The target is the excreted virulence factor EspC (type VII ESX diderm) from Streptomyces sp. Ag109_O5-10, possibly just one domain of it: MDMSSREIRMPLGEIVAVLQDLNEFVVSLDRLGSRQAAGTADEHTVVKFIADWDVARRLARARHVISVALDAQLSEEDNAEIDALCDQGHFYGTDGATSPSTDQSG

The starting binder is an antibody Fv: VH: EVQLVQSGAEVKKPGASVKVSCKASGFKSNNYELHWVRQRPGQGLEWIGWIFVLEGTTMFDPKFQGKARITVDASISTAYLELSRLRSDDTAVYYCSRRRFDYWGQGTLVTVSS VL: AVVMTQTPLSLPVTLGQPASISCKSSQSLVYAGEYTLLNWFQQRPGQSPKRLIYLASKRASGVPDRFSGSGSGTDFTLKISRVEAEDLGVYYCWQYVSEPPTFGQGTKLEIK

Co-folded model of the target and the binder:
């Protein structure tokens, strides 16, 4: 499948809901990064943010919205290809896993 | 390869509870929901509910709300269906399946009798 | 909830002949203006259900081309061009455009 030419439709309301969650997380993480650099936040602060803002559940829901749209619009074969690409991720906490190829640290 | 393997048959008395397991193997990510489906003897398929594996969010058909509970232990890739206050008409085969319904568990017979 | 109505509920067949099963939904099954979220499942005696057709008309992997699905909106048909002994069992339509997703009652395909 040629990813660059393939288009997927989603209801605008679903797109906005996902964007709102992502924006909240991106802005919050940027502010936490600034606080860490200034010495006013630590790893406990980040863990508390993840818990208090329900980040894991909200990200899983955002992923579900996208996955349903793909299921509805792609063939079985194309969805299997997407699954294989997503399975190539650099998942934190597994043996042999490495961070993404950037050398940057926050 | 990809498999959904369910726990064995159960025999229960009315009023008891049962917990059926569904272990997923061959899945590399947790990007799926698991569905539970019931089939009473000689009857059709009835959707019970689903759970997002990581998030733990559940949804139920209204007739199972308060009756069924779906949980997951992500560390062993296993989902559970718990049914409470069992009645004889809860006797059925219970199936798990994943979001696309391309893989189904083998089914678990739950028999409720005095 | 979306009601899925199958006809007939029992379909006596002769091997080698065609068979046709109807499924009607109480609401449109169209998603995003274009895609029809309807599956057909086959359940052979004593077995788990197996997906035959997805998106109303696409055959799942390993499904013989004698099976075909058609329809849009609210009216759907599963056809078997030549019934074989392995096709005997129960067939279910199923929608997932609206929660809760719902099954049709099933159509039992059996020898005349």
């Amino acid at each position: 499948m040629d990813m660059s030419s393939r288009e997927i439709r989603m209801p605008l309301g679903e797109i906005v809901a996902v964007l709102q969650d992502l924006n909240e997380f991106v802005v919050s993480l940027d502010r936490l990064g600034s606080r860490q650099a200034a010495g006013t936040a630590d790893e406990h602060t980040v863990v508390k943010f993840i818990a208090d803002w329900d980040v894991a559940r909200r990200l899983a829901r955002a992923r579900h919205v996208i996955s349903v749209a793909l299921d509805a619009q792609l063939s079985e074969e194309d969805n299997a290809e997407i699954d294989a690409l997503c399975d190539q991720g650099h998942f934190y906490g597994t043996d042999g896993a490495t961070s993404p190829s950037t050398d940057q640290s926050g | 390869e990809v498999q959904l393997v369910q726990s064995g048959a159960e025999v229960k008395k009315p009023g008891a509870s049962v917990k059926v397991s569904c272990k997923a193997s061959g899945f590399k990510s947790n990007n799926y929901e698991l569905h539970w489906v019931r089939q009473r003897p000689g009857q059709g398929l009835e959707w019970i509910g689903w759970i997002f594996v990581l998030e733990g969010t559940t949804m139920f058909d209204p007739k199972f709300q308060g009756k069924a509970r779906i949980t997951v232990d992500a560390s062993i890739s296993t989902a559970y269906l718990e049914l409470s206050r069992l009645r004889s008409d809860d006797t059925a085969v219970y199936y798990c399946s994943r979001r696309r319904f391309d893989y189904w568990g083998q089914g678990t017979l739950v028999t409720v009798s005095s | 909830a979306v009601v899925m109505t199958q006809t007939p509920l029992s379909l006596p067949v002769t091997l080698g002949q065609p068979a046709s099963i109807s499924c009607k939904s109480s609401q449109s099954l169209v998603y995003a203006g274009e895609y029809t979220l309807l599956n057909w499942f086959q359940q052979r005696p004593g077995q788990s259900p197996k997906r035959l057709i997805y998106l109303a008309s696409k055959r799942a992997s390993g499904v013989p081309d004698r099976f075909s699905g058609s329809g849009s909106g609210t009216d759907f048909t599963l056809k078997i061009s030549r019934v074989e002994a392995e096709d005997l069992g129960v067939y279910y339509c199923w929608q997932y455009v609206s929660e809760p997703p719902t099954f049709g009652q099933g159509t039992k395909l059996e020898i005349k």

The site is largely helical and rich in charge. The binder's heavy chain (HC) faces Arg57, Arg61, Arg63 and His64, along with the acidic Asp71, Asp83 and Asp87. Its light chain (LC) covers Ala69, Ala72 and Glu76 and reaches Arg9, Pro11 and Glu14 near the N terminus.

Numbering runs sequentially along each chain and follows no antibody scheme. Binder residues are marked HC or LC, and unmarked residues belong to the target. Each round is compared with the reference, the best design so far. All structures and binding effects here are computed; none has been measured.

With HC E55Y and LC Y54F, the mutations of round 1, the binder is predicted to bind much as before. In CDR-H2, HC Glu55 lies against Arg57 and Ala60, whereas the tyrosine rests on Ala56. In the framework, LC Phe54 still touches Glu76, but it loses contact with Ser75 and has no hydroxyl to hydrogen-bond to the Glu76 backbone. Either these contacts matter little or the changes offset each other. The starting design remains the reference.

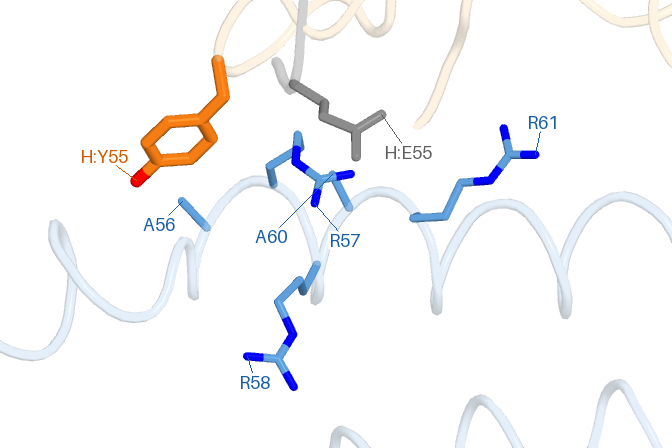
HC E55Y near Ala56, Arg57 and Ala60, with the old side chain gray, the new one orange and target residues blue. Throughout, dashed lines are the polar contacts of just the one model drawn; the description keeps to bonds found in a majority of the models.

When HC S29F and LC Y31N are introduced in round 2, the predicted complex is weaker. HC Ser29 in CDR-H1 only grazes Asp87, while LC Tyr31 in CDR-L1 lies against Pro11, Ala69 and Ala72 and hydrogen-bonds to Glu14. Asparagine is probably too small to do the same, but the variant cannot be placed reliably on the target, and either mutation could be responsible. Neither is kept.

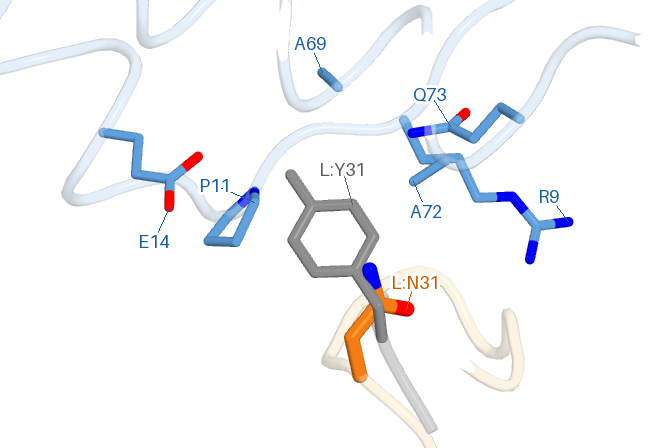
LC Y31N, overlaid on the reference pose, near Pro11, Glu14, Ala69 and Ala72.

HC R100K, in round 3, appears inconsequential for predicted binding. HC Arg100 in CDR-H3 forms salt bridges with Asp71 and Asp83 and touches Asn79. Lysine keeps the bridge to Asp83 and merely leans on Asp71, and the backbone hydrogen bond from HC Asn30 to Arg63 disappears. Retaining a positive charge beside these acids may be enough in this pose. The reference keeps its arginine.

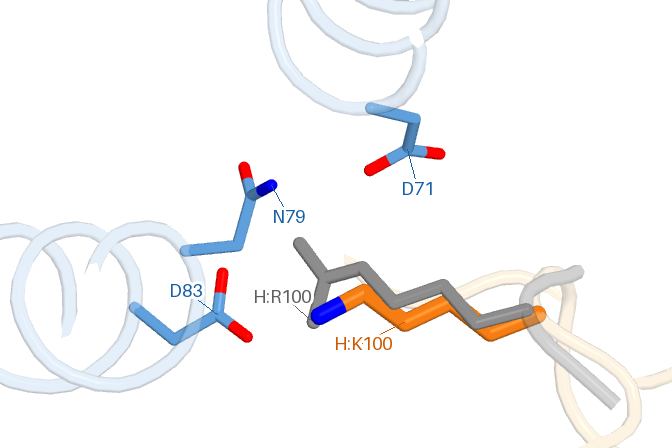
HC R100K with Asp71, Asn79 and Asp83.

Against the reference, the round 4 pair of HC S29N and LC L37I likely ties on predicted binding. HC Asn29 turns a glancing contact with Asp87 into a hydrogen bond, and LC Ile37 in CDR-L1 rests on Ala72 as leucine does. HC Glu33 also comes against His64. The added contacts bring no net gain, perhaps because exposed polar groups already bond well to water. The pair is set aside.

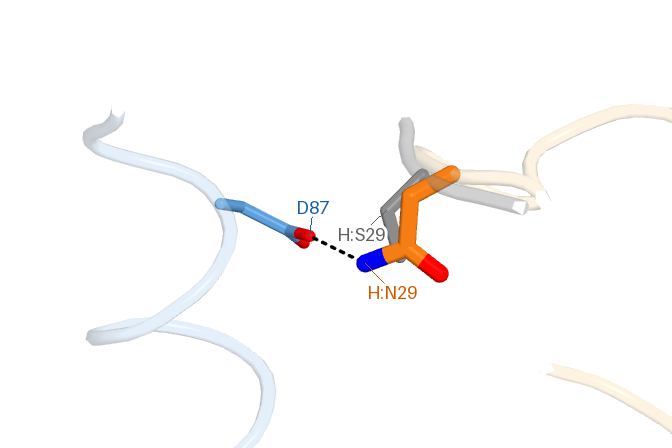
HC S29N beside Asp87.

With HC E55D in round 5, the binder is predicted to bind far more avidly. The glutamate lies along Arg57 and Ala60 without an ion pair, whereas aspartate, one methylene shorter, forms a salt bridge with Arg63. The pose shifts as well. HC Asn30 and HC Asn31 give up hydrogen bonds to Arg63, and HC Lys28 leaves Asp87. In exchange, HC Ser29 and HC Asn31 settle against Asp83, the latter with a hydrogen bond.

The binder's charge is unchanged, so the gain plausibly comes from the placement of the carboxylate and the new seating that accompanies it. This variant becomes the reference.

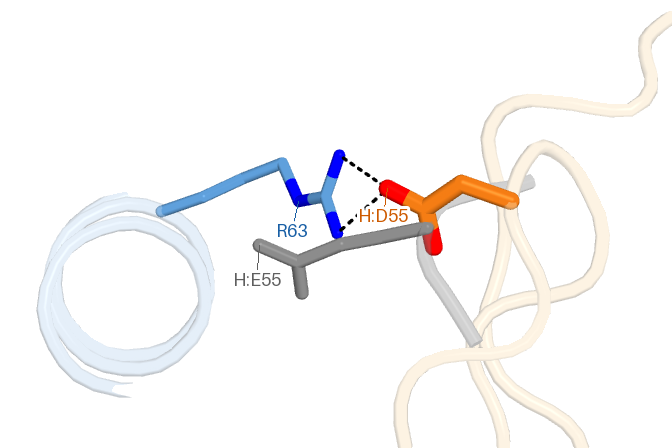
HC E55D and Arg63, with the earlier binder overlaid on the new pose.

When round 6 introduces LC Y31F and LC L37R, the modelled complex is much weaker. LC Phe31 stays against Pro11 and Glu14 and touches Gly13, but loses Ala69 and the hydrogen bond to Glu14. LC Arg37 forms a salt bridge with Glu14, where leucine only brushes Val68 and Ala72. Elsewhere, the links from HC Asn31 to Asp83, HC Arg100 to Asp71 and LC Ala32 to Arg9 are lost. The new ion pair apparently cannot repay these losses, and both mutations are dropped.

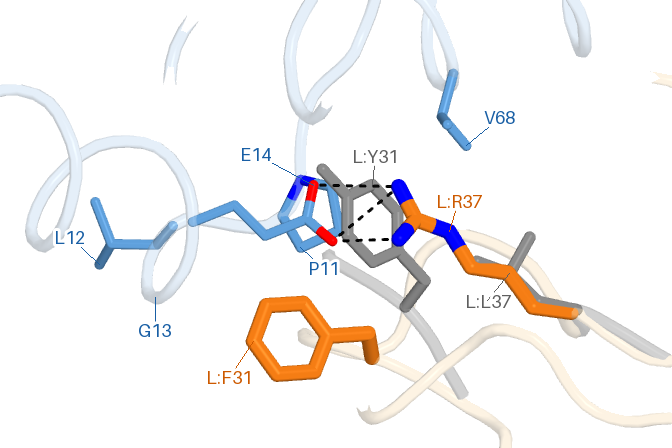
LC Y31F and LC L37R near Pro11, Gly13, Glu14 and Val68, with the earlier binder overlaid on the new pose.

In round 7, HC D55W with HC D102R appears strongly detrimental to predicted binding. Tryptophan removes the carboxylate that pairs with Arg63. In CDR-H3, arginine replaces an aspartate that sits close to the like-charged Glu76, which in principle could relieve repulsion. No dependable pose emerges, so the lost salt bridge is only a suspected cause. The reference stands.

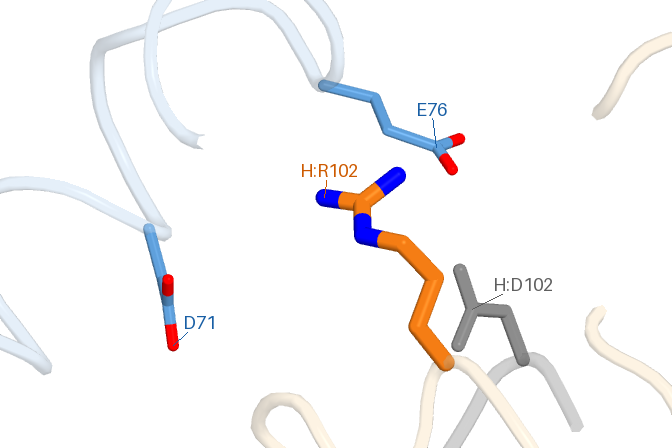
HC D102R, overlaid on the reference pose, with Asp71 and Glu76.

Against the reference, HC S29W with LC Y96W is predicted to lose heavily in round 8. HC Ser29 touches Asp83 and Asp87 and hydrogen-bonds to the Asp83 backbone, while tryptophan finds no lasting partner. In CDR-L3, LC Trp96 spreads over Val68, Asp71 and Ala72, where tyrosine only skims Val68.

The pose moves. The light chain gains contact with Arg9 and Ala72, but HC Asn31 leaves Asp83 and HC Trp50 leaves His64. The added bulk may win light-chain contact at the heavy chain's expense. Neither tryptophan is retained.

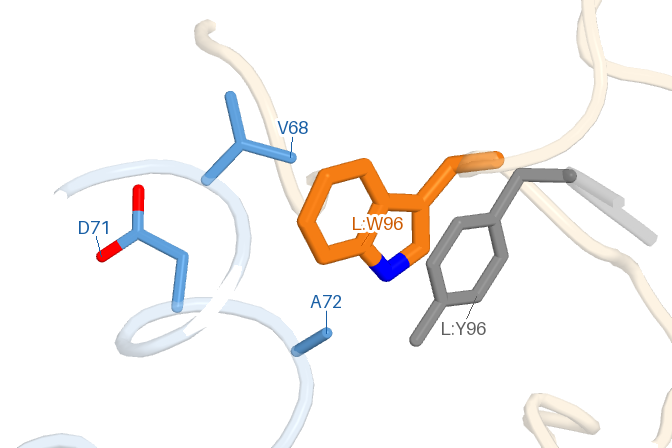
LC Y96W with Val68, Asp71 and Ala72, the earlier binder overlaid on the new pose.

With HC F101L and LC P100I in round 9, the binder may well bind more avidly, according to the prediction. Neither position, in CDR-H3 and CDR-L3 respectively, makes steady contact with the target before or after. Yet HC Ser29 gains a hydrogen bond to Asp87, HC Arg99 gains a salt bridge with Asp83, and LC Leu55 meets Ala72, while LC Glu99 loses a hydrogen bond to His64. The effect is presumably indirect, through loop shape or packing between the chains, and cannot be assigned to either mutation. Both enter the reference.

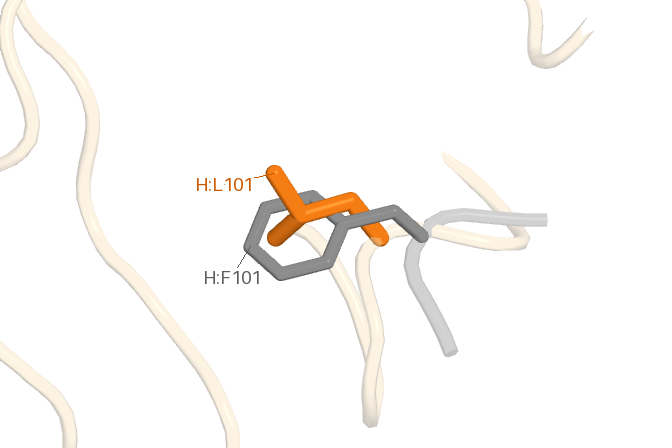
HC F101L, with no target residue near enough to be drawn.

When LC Y31L is introduced in round 10, the predicted complex is far weaker. Tyrosine lies against Pro11, Glu14 and Ala69 and hydrogen-bonds to Glu14. Leucine holds none of these contacts, and the salt bridge from LC Glu99 to Arg61 also goes. Because the mutation comes alone, it shows that hydrophobicity is not sufficient here. The site seems to call for a long, flat side chain with a polar tip, and the tyrosine stays.

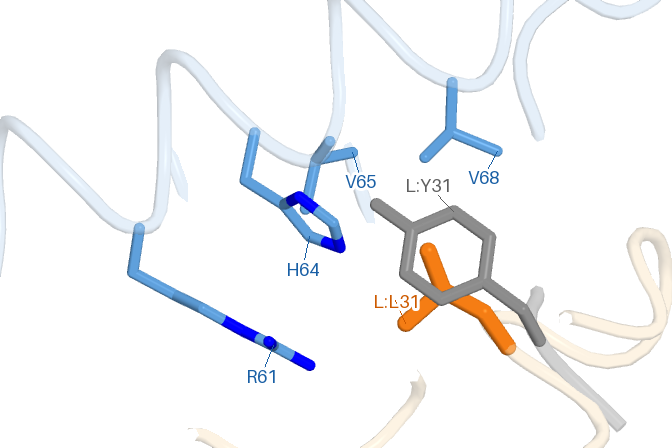
LC Y31L with Arg61, His64, Val65 and Val68, the earlier binder overlaid on the new pose.

The round 11 combination of HC F52L and HC R100N appears very detrimental to predicted binding. In the reference, HC Phe52 of CDR-H2 lies against Arg63, and HC Arg100 forms a salt bridge with Asp71. Leucine lacks the aromatic face that suits an arginine, and asparagine, unlike the lysine of round 3, lacks the charge. The variant's position on the target is too uncertain to show which loss matters more. It is discarded.

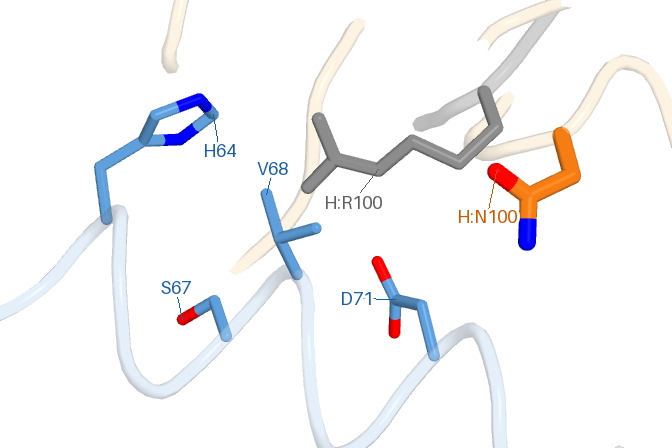
HC R100N with His64, Ser67, Val68 and Asp71.

Against the reference, HC S29D with HC F52V likely loses by a wide margin on predicted binding in round 12. HC Asp29 gives up the serine's hydrogen bond to Asp87 and sets a negative charge against Asp83, from which HC Asn31 withdraws. HC Val52 scarcely reaches Arg63. Charge repulsion and lost aromatic contact could each contribute, and neither mutation goes forward.

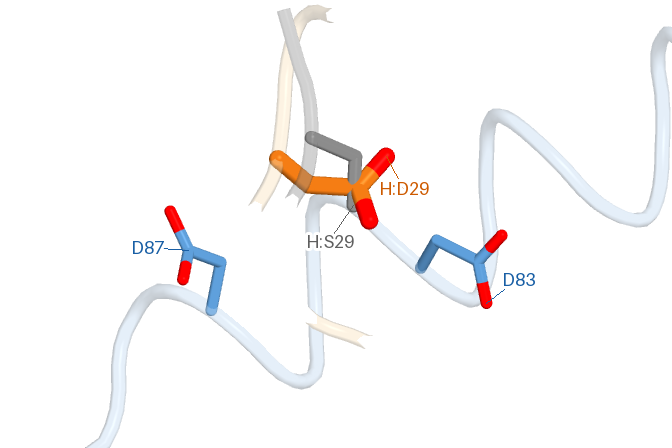
HC S29D beside Asp83 and Asp87.

With LC L37I in round 13, the binder is expected to bind less avidly. Isoleucine rests on Ala72, whereas leucine only brushes Val68 and Ala72, so the contacts do not explain the decline. The same mutation was part of a tie in round 4, where the different pose or the accompanying mutation may have hidden a cost. Leucine is retained.

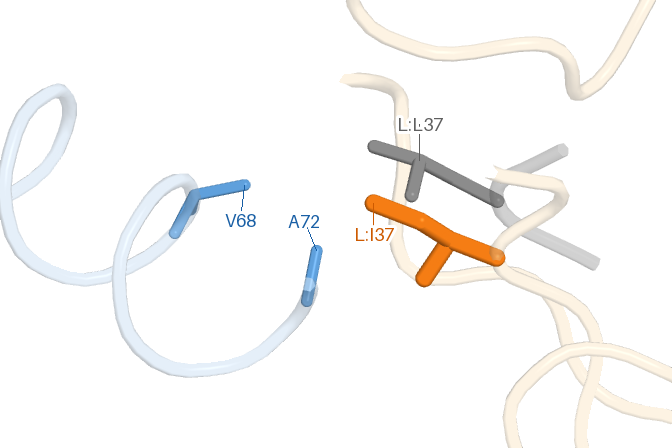
LC L37I with Val68 and Ala72.

When HC T57I and HC D102E are introduced in round 14, the modelled complex is tighter. In CDR-H2, HC Thr57 touches Ala60 and hydrogen-bonds to Arg63. Isoleucine gives up that bond but covers both Ala56 and Ala60, whose methyl groups suit a nonpolar partner. HC Glu102 just grazes Glu76, where the aspartate by now has no steady contact.

Nearby, the HC Thr58 backbone gains a hydrogen bond to Arg57, HC Arg98 forms a salt bridge with Asp83, and HC Arg99 comes against Asp71. The alanine patch offers an attractive explanation, but the mutations are not tested separately. Both join the reference.

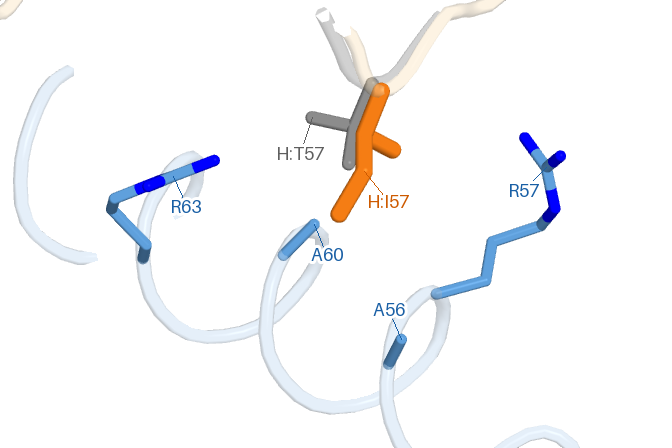
HC T57I with Ala56, Arg57, Ala60 and Arg63.

HC F52L with LC Y31Q, in round 15, appears severely detrimental to predicted binding. The pair removes the ring against Arg63 and the ring against Pro11, Glu14 and Ala69. Glutamine can donate a hydrogen bond but offers little flat surface. With no credible pose for the variant, the result agrees with earlier losses at these positions without separating them. The reference is unchanged.

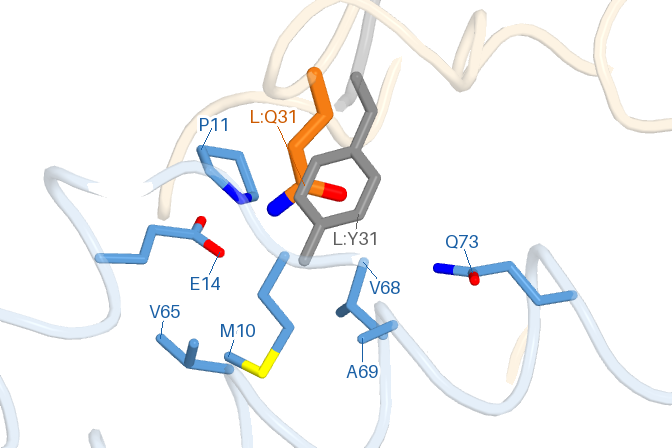
LC Y31Q, overlaid on the reference pose, near Pro11, Glu14 and Ala69.

Against the reference, HC D55A with LC E34R is predicted to lose substantially in round 16. Alanine cannot maintain the salt bridge with Arg63. In CDR-L1, LC Glu34 lies against Arg9 and pairs with its charge, so an arginine there would be expected to repel it. The model finds no reliable placement, leaving these explanations as inferences from chemistry. Both acidic residues stay.

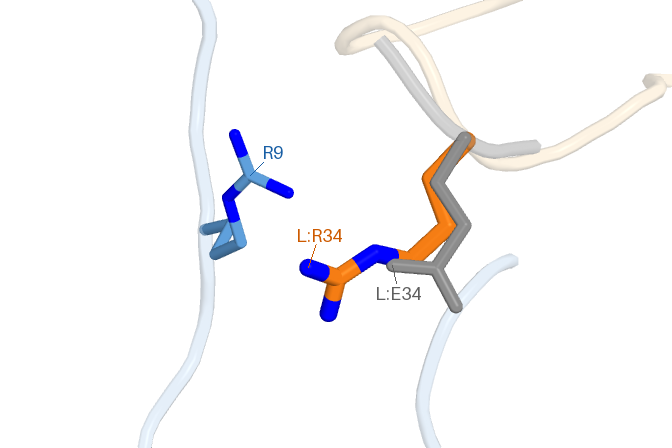
LC E34R beside Arg9.

With HC I57H and LC Y35V in round 17, the binder is predicted to bind far less avidly. The more polar HC His57 leaves Ala56 and Ala60 and only skims Arg57. In CDR-L1, LC Val35 keeps the tyrosine's contact with Gln73 but not with Ala72. Hydrogen bonds also vanish between the HC Asn30 backbone and Asp87, the HC Thr58 backbone and Arg57, and HC Arg100 and Ser67. Uncovering the alanines may loosen the wider interface, though each mutation's share is unknown. The pair is not adopted.

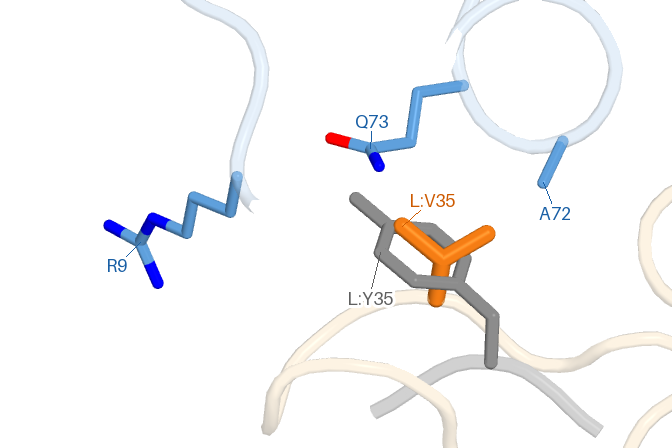
LC Y35V with Arg9, Ala72 and Gln73.

When HC L54G is introduced in round 18, the predicted complex is about as tight as before. HC Leu54 in CDR-H2 touches Phe91, and glycine has no side chain to do so. The links from HC Asn30 to Asp87 and HC Arg98 to Asp83 lapse, while LC Ala32 gains contact with Met10. These contacts seem dispensable or compensated, and the reference is kept.

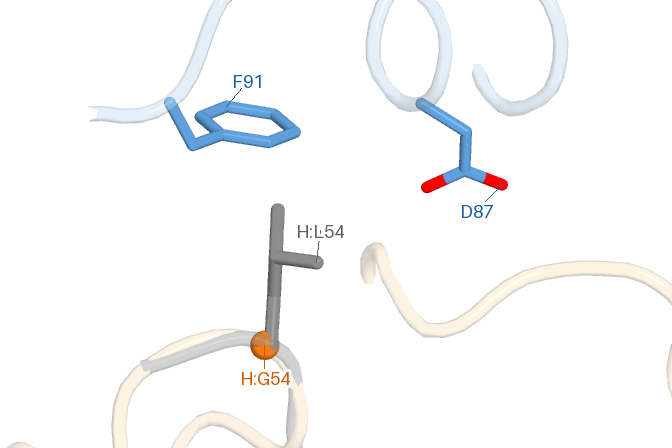
HC L54G with Asp87 and Phe91.

The best design overall is the reference from round 14. It carries HC E55D, T57I, F101L and D102E together with LC P100I, has a confidently modelled interface, and is predicted to bind far better than the starting design.

Its sequence is: VH: EVQLVQSGAEVKKPGASVKVSCKASGFKSNNYELHWVRQRPGQGLEWIGWIFVLDGITMFDPKFQGKARITVDASISTAYLELSRLRSDDTAVYYCSRRRLEYWGQGTLVTVSS VL: AVVMTQTPLSLPVTLGQPASISCKSSQSLVYAGEYTLLNWFQQRPGQSPKRLIYLASKRASGVPDRFSGSGSGTDFTLKISRVEAEDLGVYYCWQYVSEIPTFGQGTKLEIK

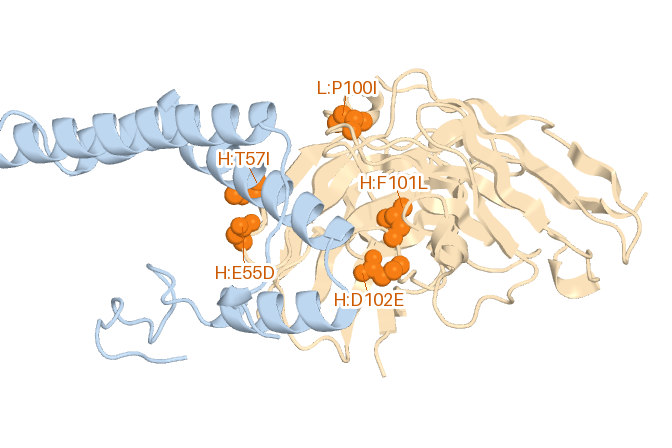
The whole final complex, with the target pale blue, the binder pale orange and side chains that differ from the start as orange spheres.

For this target, the predictions favor a binder that matches the charges along the site and covers the small nonpolar patches between them. The clearest preferences, each shown by a lone mutation, are aspartate at HC 55 to pair with Arg63 and tyrosine at LC 31 to lie against Pro11 and Ala69 while bonding to Glu14. Leucine is also preferred to isoleucine at LC 37.

Evidence from paired mutations supports an aromatic ring at HC 52 against Arg63, a nonpolar side chain at HC 57 over Ala56 and Ala60, an acid at LC 34 facing Arg9, and tyrosine at LC 35 across Ala72 and Gln73. The acidic stretch of Asp71, Asp83 and Asp87 is met by the arginines at HC 98 to 100 and by small, neutral polar residues at HC 29 and HC 31. HC Leu101 and LC Ile100 are favored as a pair despite making no steady contact, and HC 54 tolerates losing its side chain.

The predictions argue against putting like charges beside Asp83 or Arg9, placing bulky rings at HC 29, or shrinking the aromatic residues at HC 52 and LC 31. A new contact is best judged by what happens to the rest of the interface.